A tryptophan, accompanied by tyrosines and a leucine, is the most distinctive residue of the site addressed on the SH3b domain-containing protein of Desulfobacter hydrogenophilus. All structures and outcomes described here were computed, and none was measured.

The target sequence was: MVVAPPTLIAAQQNNELRTVTCKGEVAVAADTLNVRSGPGMAFKVTNLAYKGENLKIYQESDGWIYVELPSGKLGWVDKKFTRNIDQSPVG

The starting design, a 74-residue minibinder, was: QSTIWALTISKKQKDKILKLMEDDSPNGFMARVKKIIKSINSLGFEELDAEKDEYILTMPPNDELLEFILKEIQ

Here is the predicted structure of the unmutated complex.
Amino acid sequence: MVVAPPTLIAAQQNNELRTVTCKGEVAVAADTLNVRSGPGMAFKVTNLAYKGENLKIYQESDGWIYVELPSGKLGWVDKKFTRNIDQSPVG
Amino acid sequence: QSTIWALTISKKQKDKILKLMEDDSPNGFMARVKKIIKSINSLGFEELDAEKDEYILTMPPNDELLEFILKEIQ
């Protein structure tokens, strides 16, 4: 019997697997912030995030960031409604 | 440093998993997921590019969970 590792099974099924490392954190600046299925206003709202919640950043696209909510749920938010947690090397 | 796994899936595969996640029974899909990772309450889904039939299923890094998911979406 040959048991293939899961990453090989994913490739054989045309299901690409990516490992994504957290690149930083932001806080929600708006009272509520729509969390969307993709990076843009055309994508459906899938969750809400609330003022003061810390979001882990995994990716950015065109002013949208892919984030993890404190609940562990993932989605895209408009970066302009977040505030940077102090990450500036100068200032 | 925190990491996640992001699995690219089709809409057909996404819809299949979403339907399976509706099953609240003790032997249902989510109950089996929780046997692998007890703290998990849901899987994450995102639309990457609907025109290319590209969606993302997110999960904690775990080989047993990945294997289970891949078998279910086959």

Initially, the binder's first strand and preceding loop paired backbone to backbone with target Glu16, Arg18, Val20 and Cys22. Binder Ile4 rested against target Tyr58, Tyr66 and Leu74, while Trp5 and Leu7 covered target Leu17. A script edited the binder, and each variant was built on and compared with the incumbent, the best design up to that point.

The first variant, p.Thr8Leu/p.Ile9Gln/p.Glu47Arg, was predicted to bind less potently than the incumbent. First-strand Thr8 had hydrogen-bonded to target Asn15 and Glu16, whereas its neighbour Ile9 and second-strand Glu47 only grazed the target. No reliable pose emerged, leaving the cause unassigned.

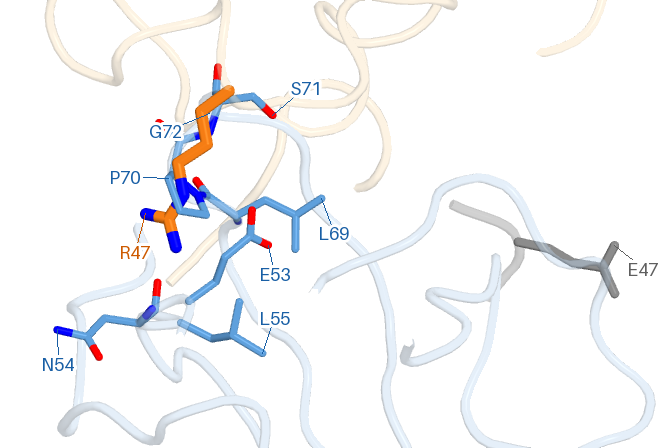
Edit p.Glu47Arg, laid onto the earlier pose near target Glu53, Asn54 and Leu55, with the old side chain gray, the new one orange and target residues blue. Each close-up shows one of several predicted models, with close polar atoms joined by dashes; the description keeps to bonds found in a majority of the models.

In the calculations, p.Leu7Arg/p.Ile9Leu/p.Phe45Leu appeared to compromise binding. Leu7 had lain against target Asn15 and Leu17, while second-strand Phe45 had no stable contact. The variant could not be placed with confidence. A charge beside target Leu17 may have been unfavourable, although that edit was not tested alone.

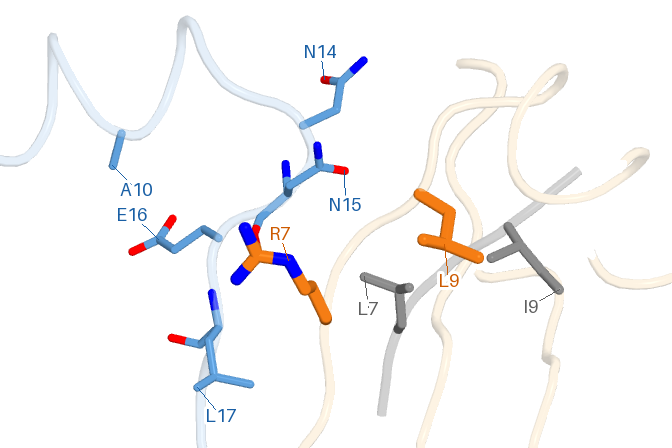
Edits p.Leu7Arg/p.Ile9Leu near target Asn15, Glu16 and Leu17.

The complex bearing p.Ser2Phe/p.Leu7Lys/p.Asp63Asn was predicted to be far looser than the incumbent's. Ser2, in the opening loop, had hydrogen-bonded to target Cys22 and Lys56, and third-helix Asp63 had touched target Pro6. Position 7 again received a positive charge, but the uncertain pose prevented any firm attribution.

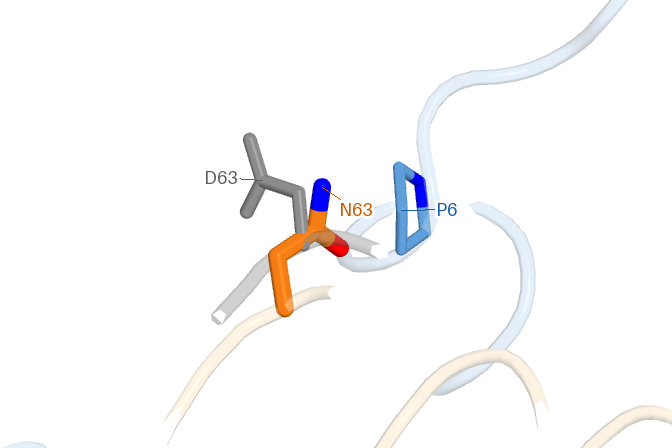
Edit p.Asp63Asn, laid onto the earlier pose beside target Pro6.

Variant p.Ser2Asp/p.Leu7His/p.Glu46Leu was a large predicted regression, again without a dependable pose. Aspartate might in principle complement target Lys56, but it arrived with a polar ring at position 7 and the removal of the second-strand carboxylate that had hydrogen-bonded to target Tyr66.

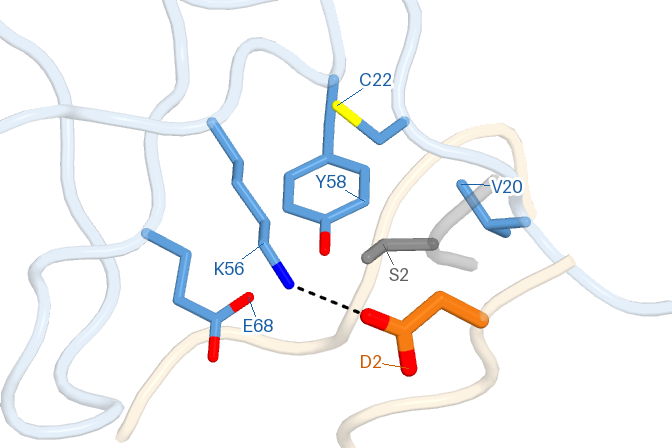
Edit p.Ser2Asp near target Cys22, Lys56 and Tyr58.

With p.Gln1Ile/p.Ile9Leu, the binder was expected to be about as potent as the incumbent. Terminal Ile1 settled against target Thr21, which glutamine had only brushed, and Leu9 remained marginal to target Asn15. Both positions seemed peripheral, suggesting that Leu9 had not driven the earlier loss.

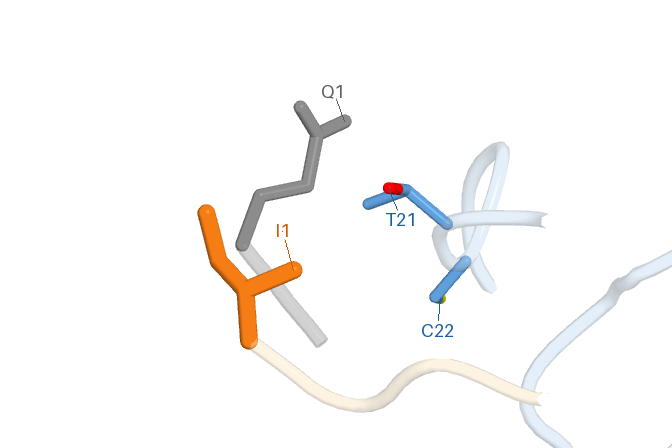
Edit p.Gln1Ile beside target Thr21 and Cys22.

Computationally, p.Ala6Val/p.Glu47Asp/p.Gln74Asp appeared neutral. First-strand Val6 retained the backbone bond to target Arg18 and added contact with target Val20, while both aspartates lost the faint contacts of their predecessors. The extra packing brought no net benefit, and the starting design remained the incumbent.

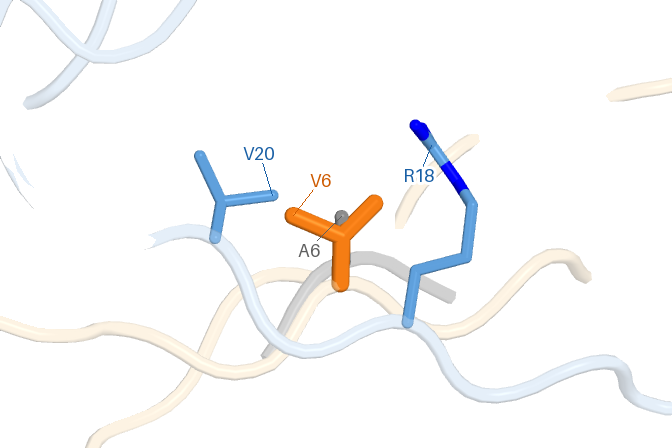
Edit p.Ala6Val beside target Arg18 and Val20.

The modelled complex with p.Ser2Pro/p.Ser39Val/p.Thr58Phe was likely much tighter, and all three edits were carried forward. Pro2 kept the backbone bond to target Cys22 and traded the hydrogen bond to target Lys56 for packing on both residues. Loop residue Val39 reached target Lys73, where serine had made no steady contact. In the third strand, Thr58 had touched target Tyr66 and Leu74, whereas Phe58 met Gln59, Tyr66 and Trp76. The second strand also engaged further: Phe45 formed backbone bonds with target Ser37 and Trp76, and Glu46 leaned on Trp76. An aromatic ring plausibly suited this aromatic patch, though no edit could be credited individually.

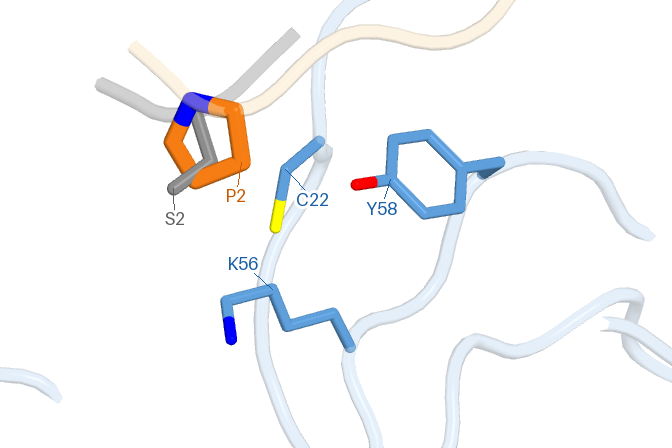
Edit p.Ser2Pro beside target Cys22, Lys56 and Tyr58.

Variant p.Trp5Phe/p.Leu43Tyr brought essentially no predicted change from the new incumbent. Phe5 still covered target Leu17 but no longer Thr19, and loop position 43 shifted its glancing contact from target Tyr66 to Ser37. The smaller ring apparently sufficed at position 5.

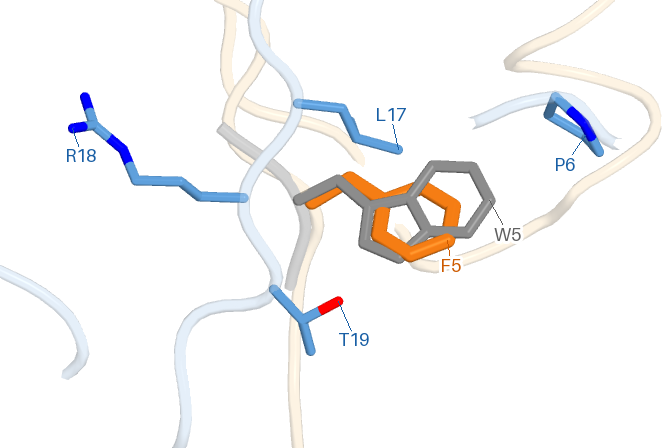
Edit p.Trp5Phe near target Leu17 and Thr19.

The edits p.Leu7Phe/p.Ile73Val were predicted to render the binder far less potent. Phe7 touched target Asn15 and Leu17 as leucine had, but third-helix Val73 lost its light contacts with target Gln13 and Asn15, and binder Leu70 and Gln74 disengaged from target Gln13. The bulkier ring may have displaced this helix, or the shorter valine may have supported it less well.

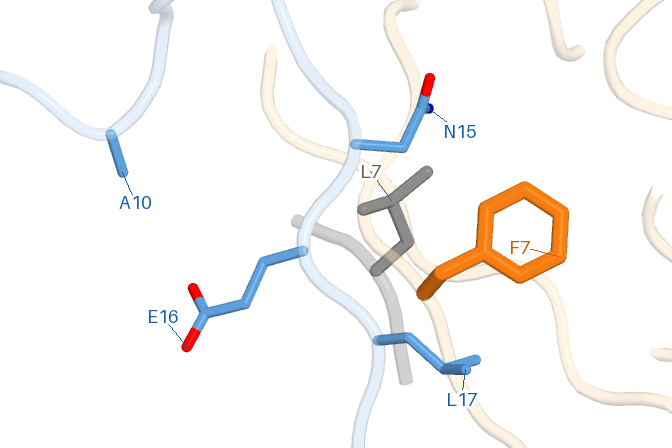
Edit p.Leu7Phe near target Ala10, Asn15 and Leu17.

In the models, p.Ile4Phe/p.Phe58Leu/p.Leu66Arg appeared to compromise binding severely, and no trustworthy pose was obtained. The edits enlarged the side chain facing target Tyr58, Tyr66 and Leu74, removed the ring beside target Trp76, and charged a third-helix position that had rested on target Pro6 and Leu17. Any of these could have disrupted hydrophobic packing.

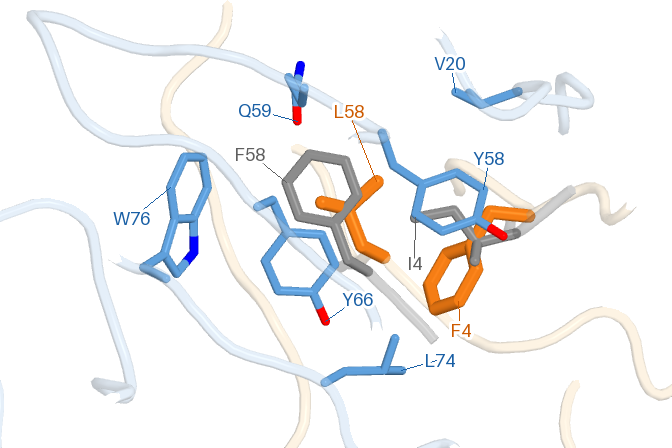
Edits p.Ile4Phe/p.Phe58Leu among target Tyr58, Tyr66, Leu74 and Trp76.

The complex with p.Ile40Gly/p.Pro60Gln was computed to be tighter, and this variant became the incumbent. Both positions lay in loops, and neither residue at position 40 made steady contact. Pro60 had scarcely reached target Leu74, whereas Gln60 lay against it and hydrogen-bonded to the backbone of target Gly72. These gains, suited to a long side chain with an amide tip, probably outweighed binder Leu70's lost packing on target Gln13, although glycine's flexibility may also have helped.

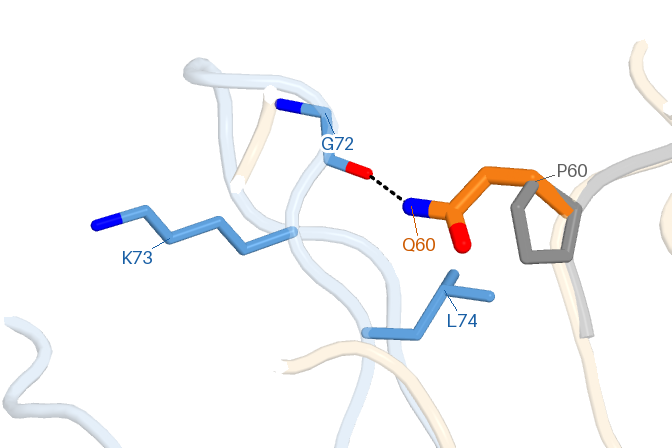
Edit p.Pro60Gln beside target Gly72, Lys73 and Leu74.

Variant p.Thr8Asn/p.Gly44Tyr/p.Leu70Trp marked a steep regression in predicted binding. Asn8 preserved threonine's backbone bonds. Second-strand Tyr44 pressed on target Pro39, Tyr66 and Trp76, where glycine had made only slight contacts, yet binder Phe45 lost its bonds to target Ser37 and Trp76, and Glu46 its bond to target Gln59. Third-helix Trp70 kept target Asn15 but, unlike leucine, missed target Ile9 and Ala10. Added bulk may have pried the second strand away.

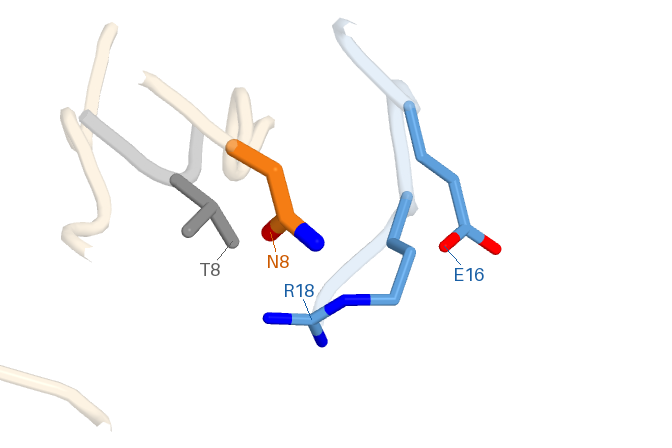
Edit p.Thr8Asn near target Glu16 and Arg18.

The pair p.Leu43Gln/p.Gln60Gly was expected to lower potency. Gln43 remained marginal, while Gly60 gave up the bond to target Gly72 and most contact with Leu74. Binder Ser42 also left target Leu74, and Phe45 lost its backbone bonds. This supported a role for the Gln60 side chain without isolating it.

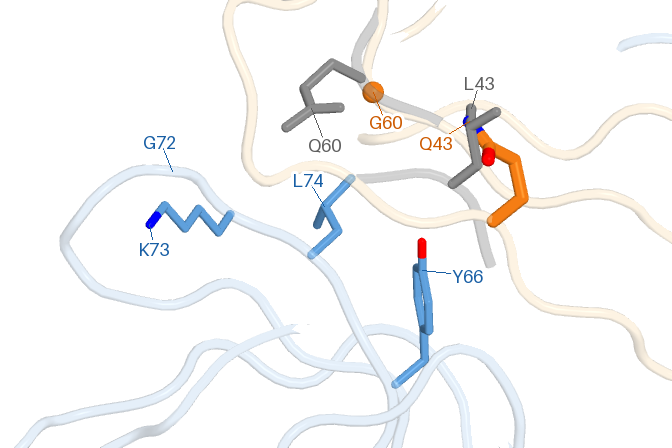
Edits p.Leu43Gln/p.Gln60Gly near target Tyr66, Gly72 and Leu74.

According to the predictions, p.Asn41Leu/p.Leu43Phe/p.Leu66Met appeared to weaken binding. Loop residue Leu41 only skimmed target Thr46, against which asparagine had packed, and Met66 retained target Leu17 but lost Pro6. Phe43 was as peripheral as leucine, so the thinner packing at the other positions was the likelier cause.

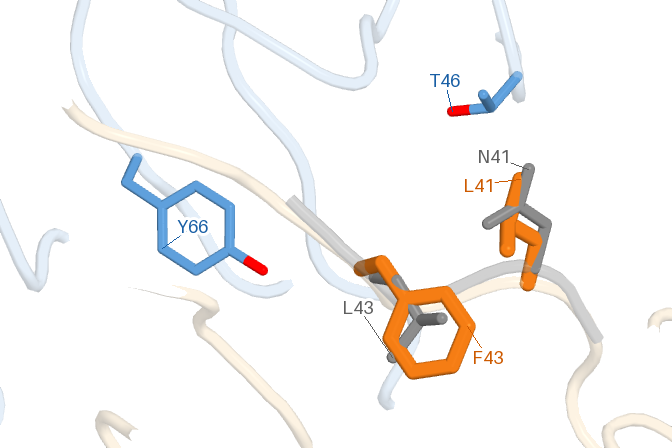
Edits p.Asn41Leu/p.Leu43Phe near target Thr46 and Tyr66.

The complex bearing p.Thr3Ile/p.Ile4Val/p.Phe58Trp was modelled as tighter, and these edits were retained. First-strand Ile3 spanned target Thr19 and Thr21, where threonine had reached only Thr19. Val4 kept its backbone bond to target Val20 and its packing on Tyr58 and Leu74, but relinquished Tyr66. Trp58 stayed on target Gln59 and Tyr66 while exchanging Trp76 for Val20. The smaller valine may have made room for the larger ring within a shared hydrophobic patch.

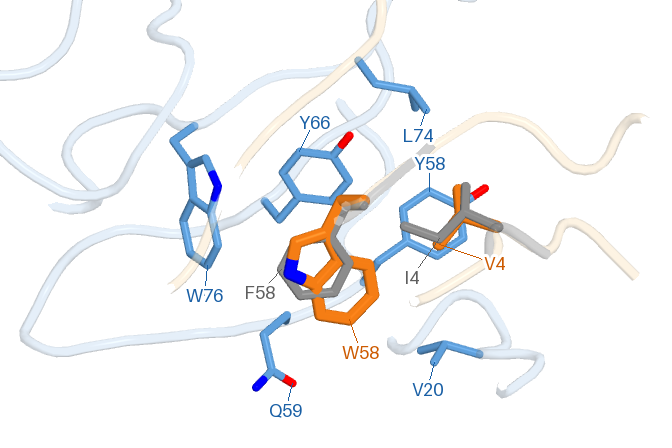
Edits p.Ile4Val/p.Phe58Trp among target Val20, Tyr58, Gln59 and Tyr66.

Variant p.Ala6Val/p.Ile9Asn/p.Phe45Ala was a major predicted regression and gave no credible pose. Val6 had been tolerated earlier, albeit before Trp58 also reached target Val20, and Ile9 merely grazed target Asn15. Phe45 had bonded to target Ser37 and Trp76 through its backbone, so its ring may have held the strand in position, but the contacts left the cause unresolved.

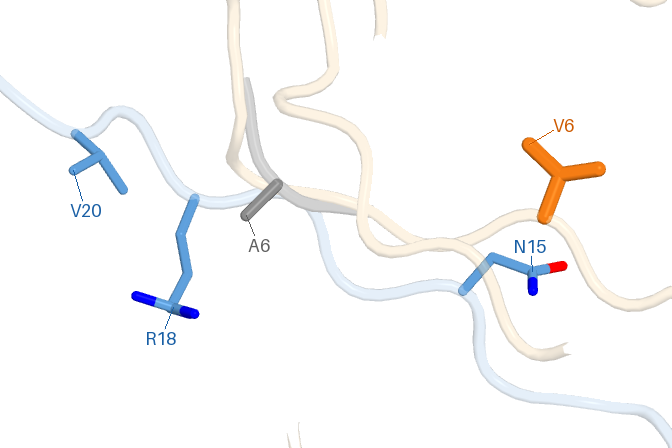
Edit p.Ala6Val, laid onto the earlier pose near target Asn15, Arg18 and Val20.

The best design overall thus carried p.Ser2Pro/p.Thr3Ile/p.Ile4Val/p.Ser39Val/p.Ile40Gly/p.Thr58Trp/p.Pro60Gln. Its interface was modelled with confidence, and its predicted binding far exceeded that of the starting design.

Its sequence was: QPIVWALTISKKQKDKILKLMEDDSPNGFMARVKKIIKVGNSLGFEELDAEKDEYILWMQPNDELLEFILKEIQ

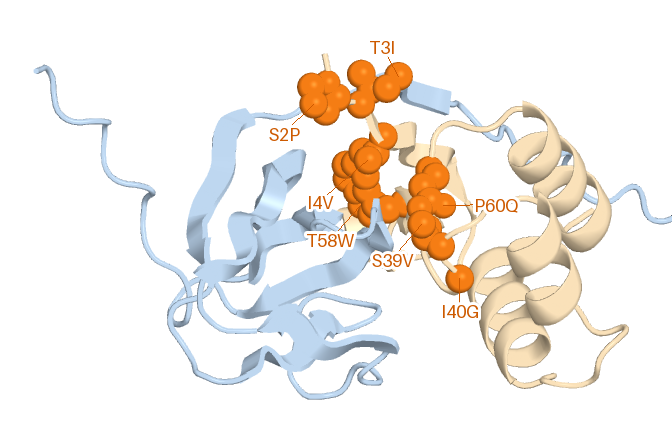
The whole final complex, with the target pale blue, the binder pale orange and side chains differing from the start shown as orange spheres.

Taken together, the predictions favoured a binder whose positions 2, 4, 6 and 8 paired with the target backbone from Cys22 to Glu16. Along this stretch they favoured proline at 2, branched aliphatic residues at 3 and 4, an aromatic ring at 5 and leucine at 7. Beyond it, they favoured a large aromatic at 58 against target Tyr66, glutamine at 60 reaching target Gly72 and Leu74, and a second strand retaining Gly44, Phe45 and Glu46 near target Ser37, Gln59 and Trp76. Leucines at 66 and 70 completed the interface at target Leu17 and Asn15.

The predictions disfavoured charged or ring-bearing replacements for Leu7, added bulk at 44 and 70, smaller residues at 45, and loss of the ring at 58 or the side chain at 60. Because edits always came in groups, these preferences remained inferences, and additional contact alone did not ensure better predicted binding.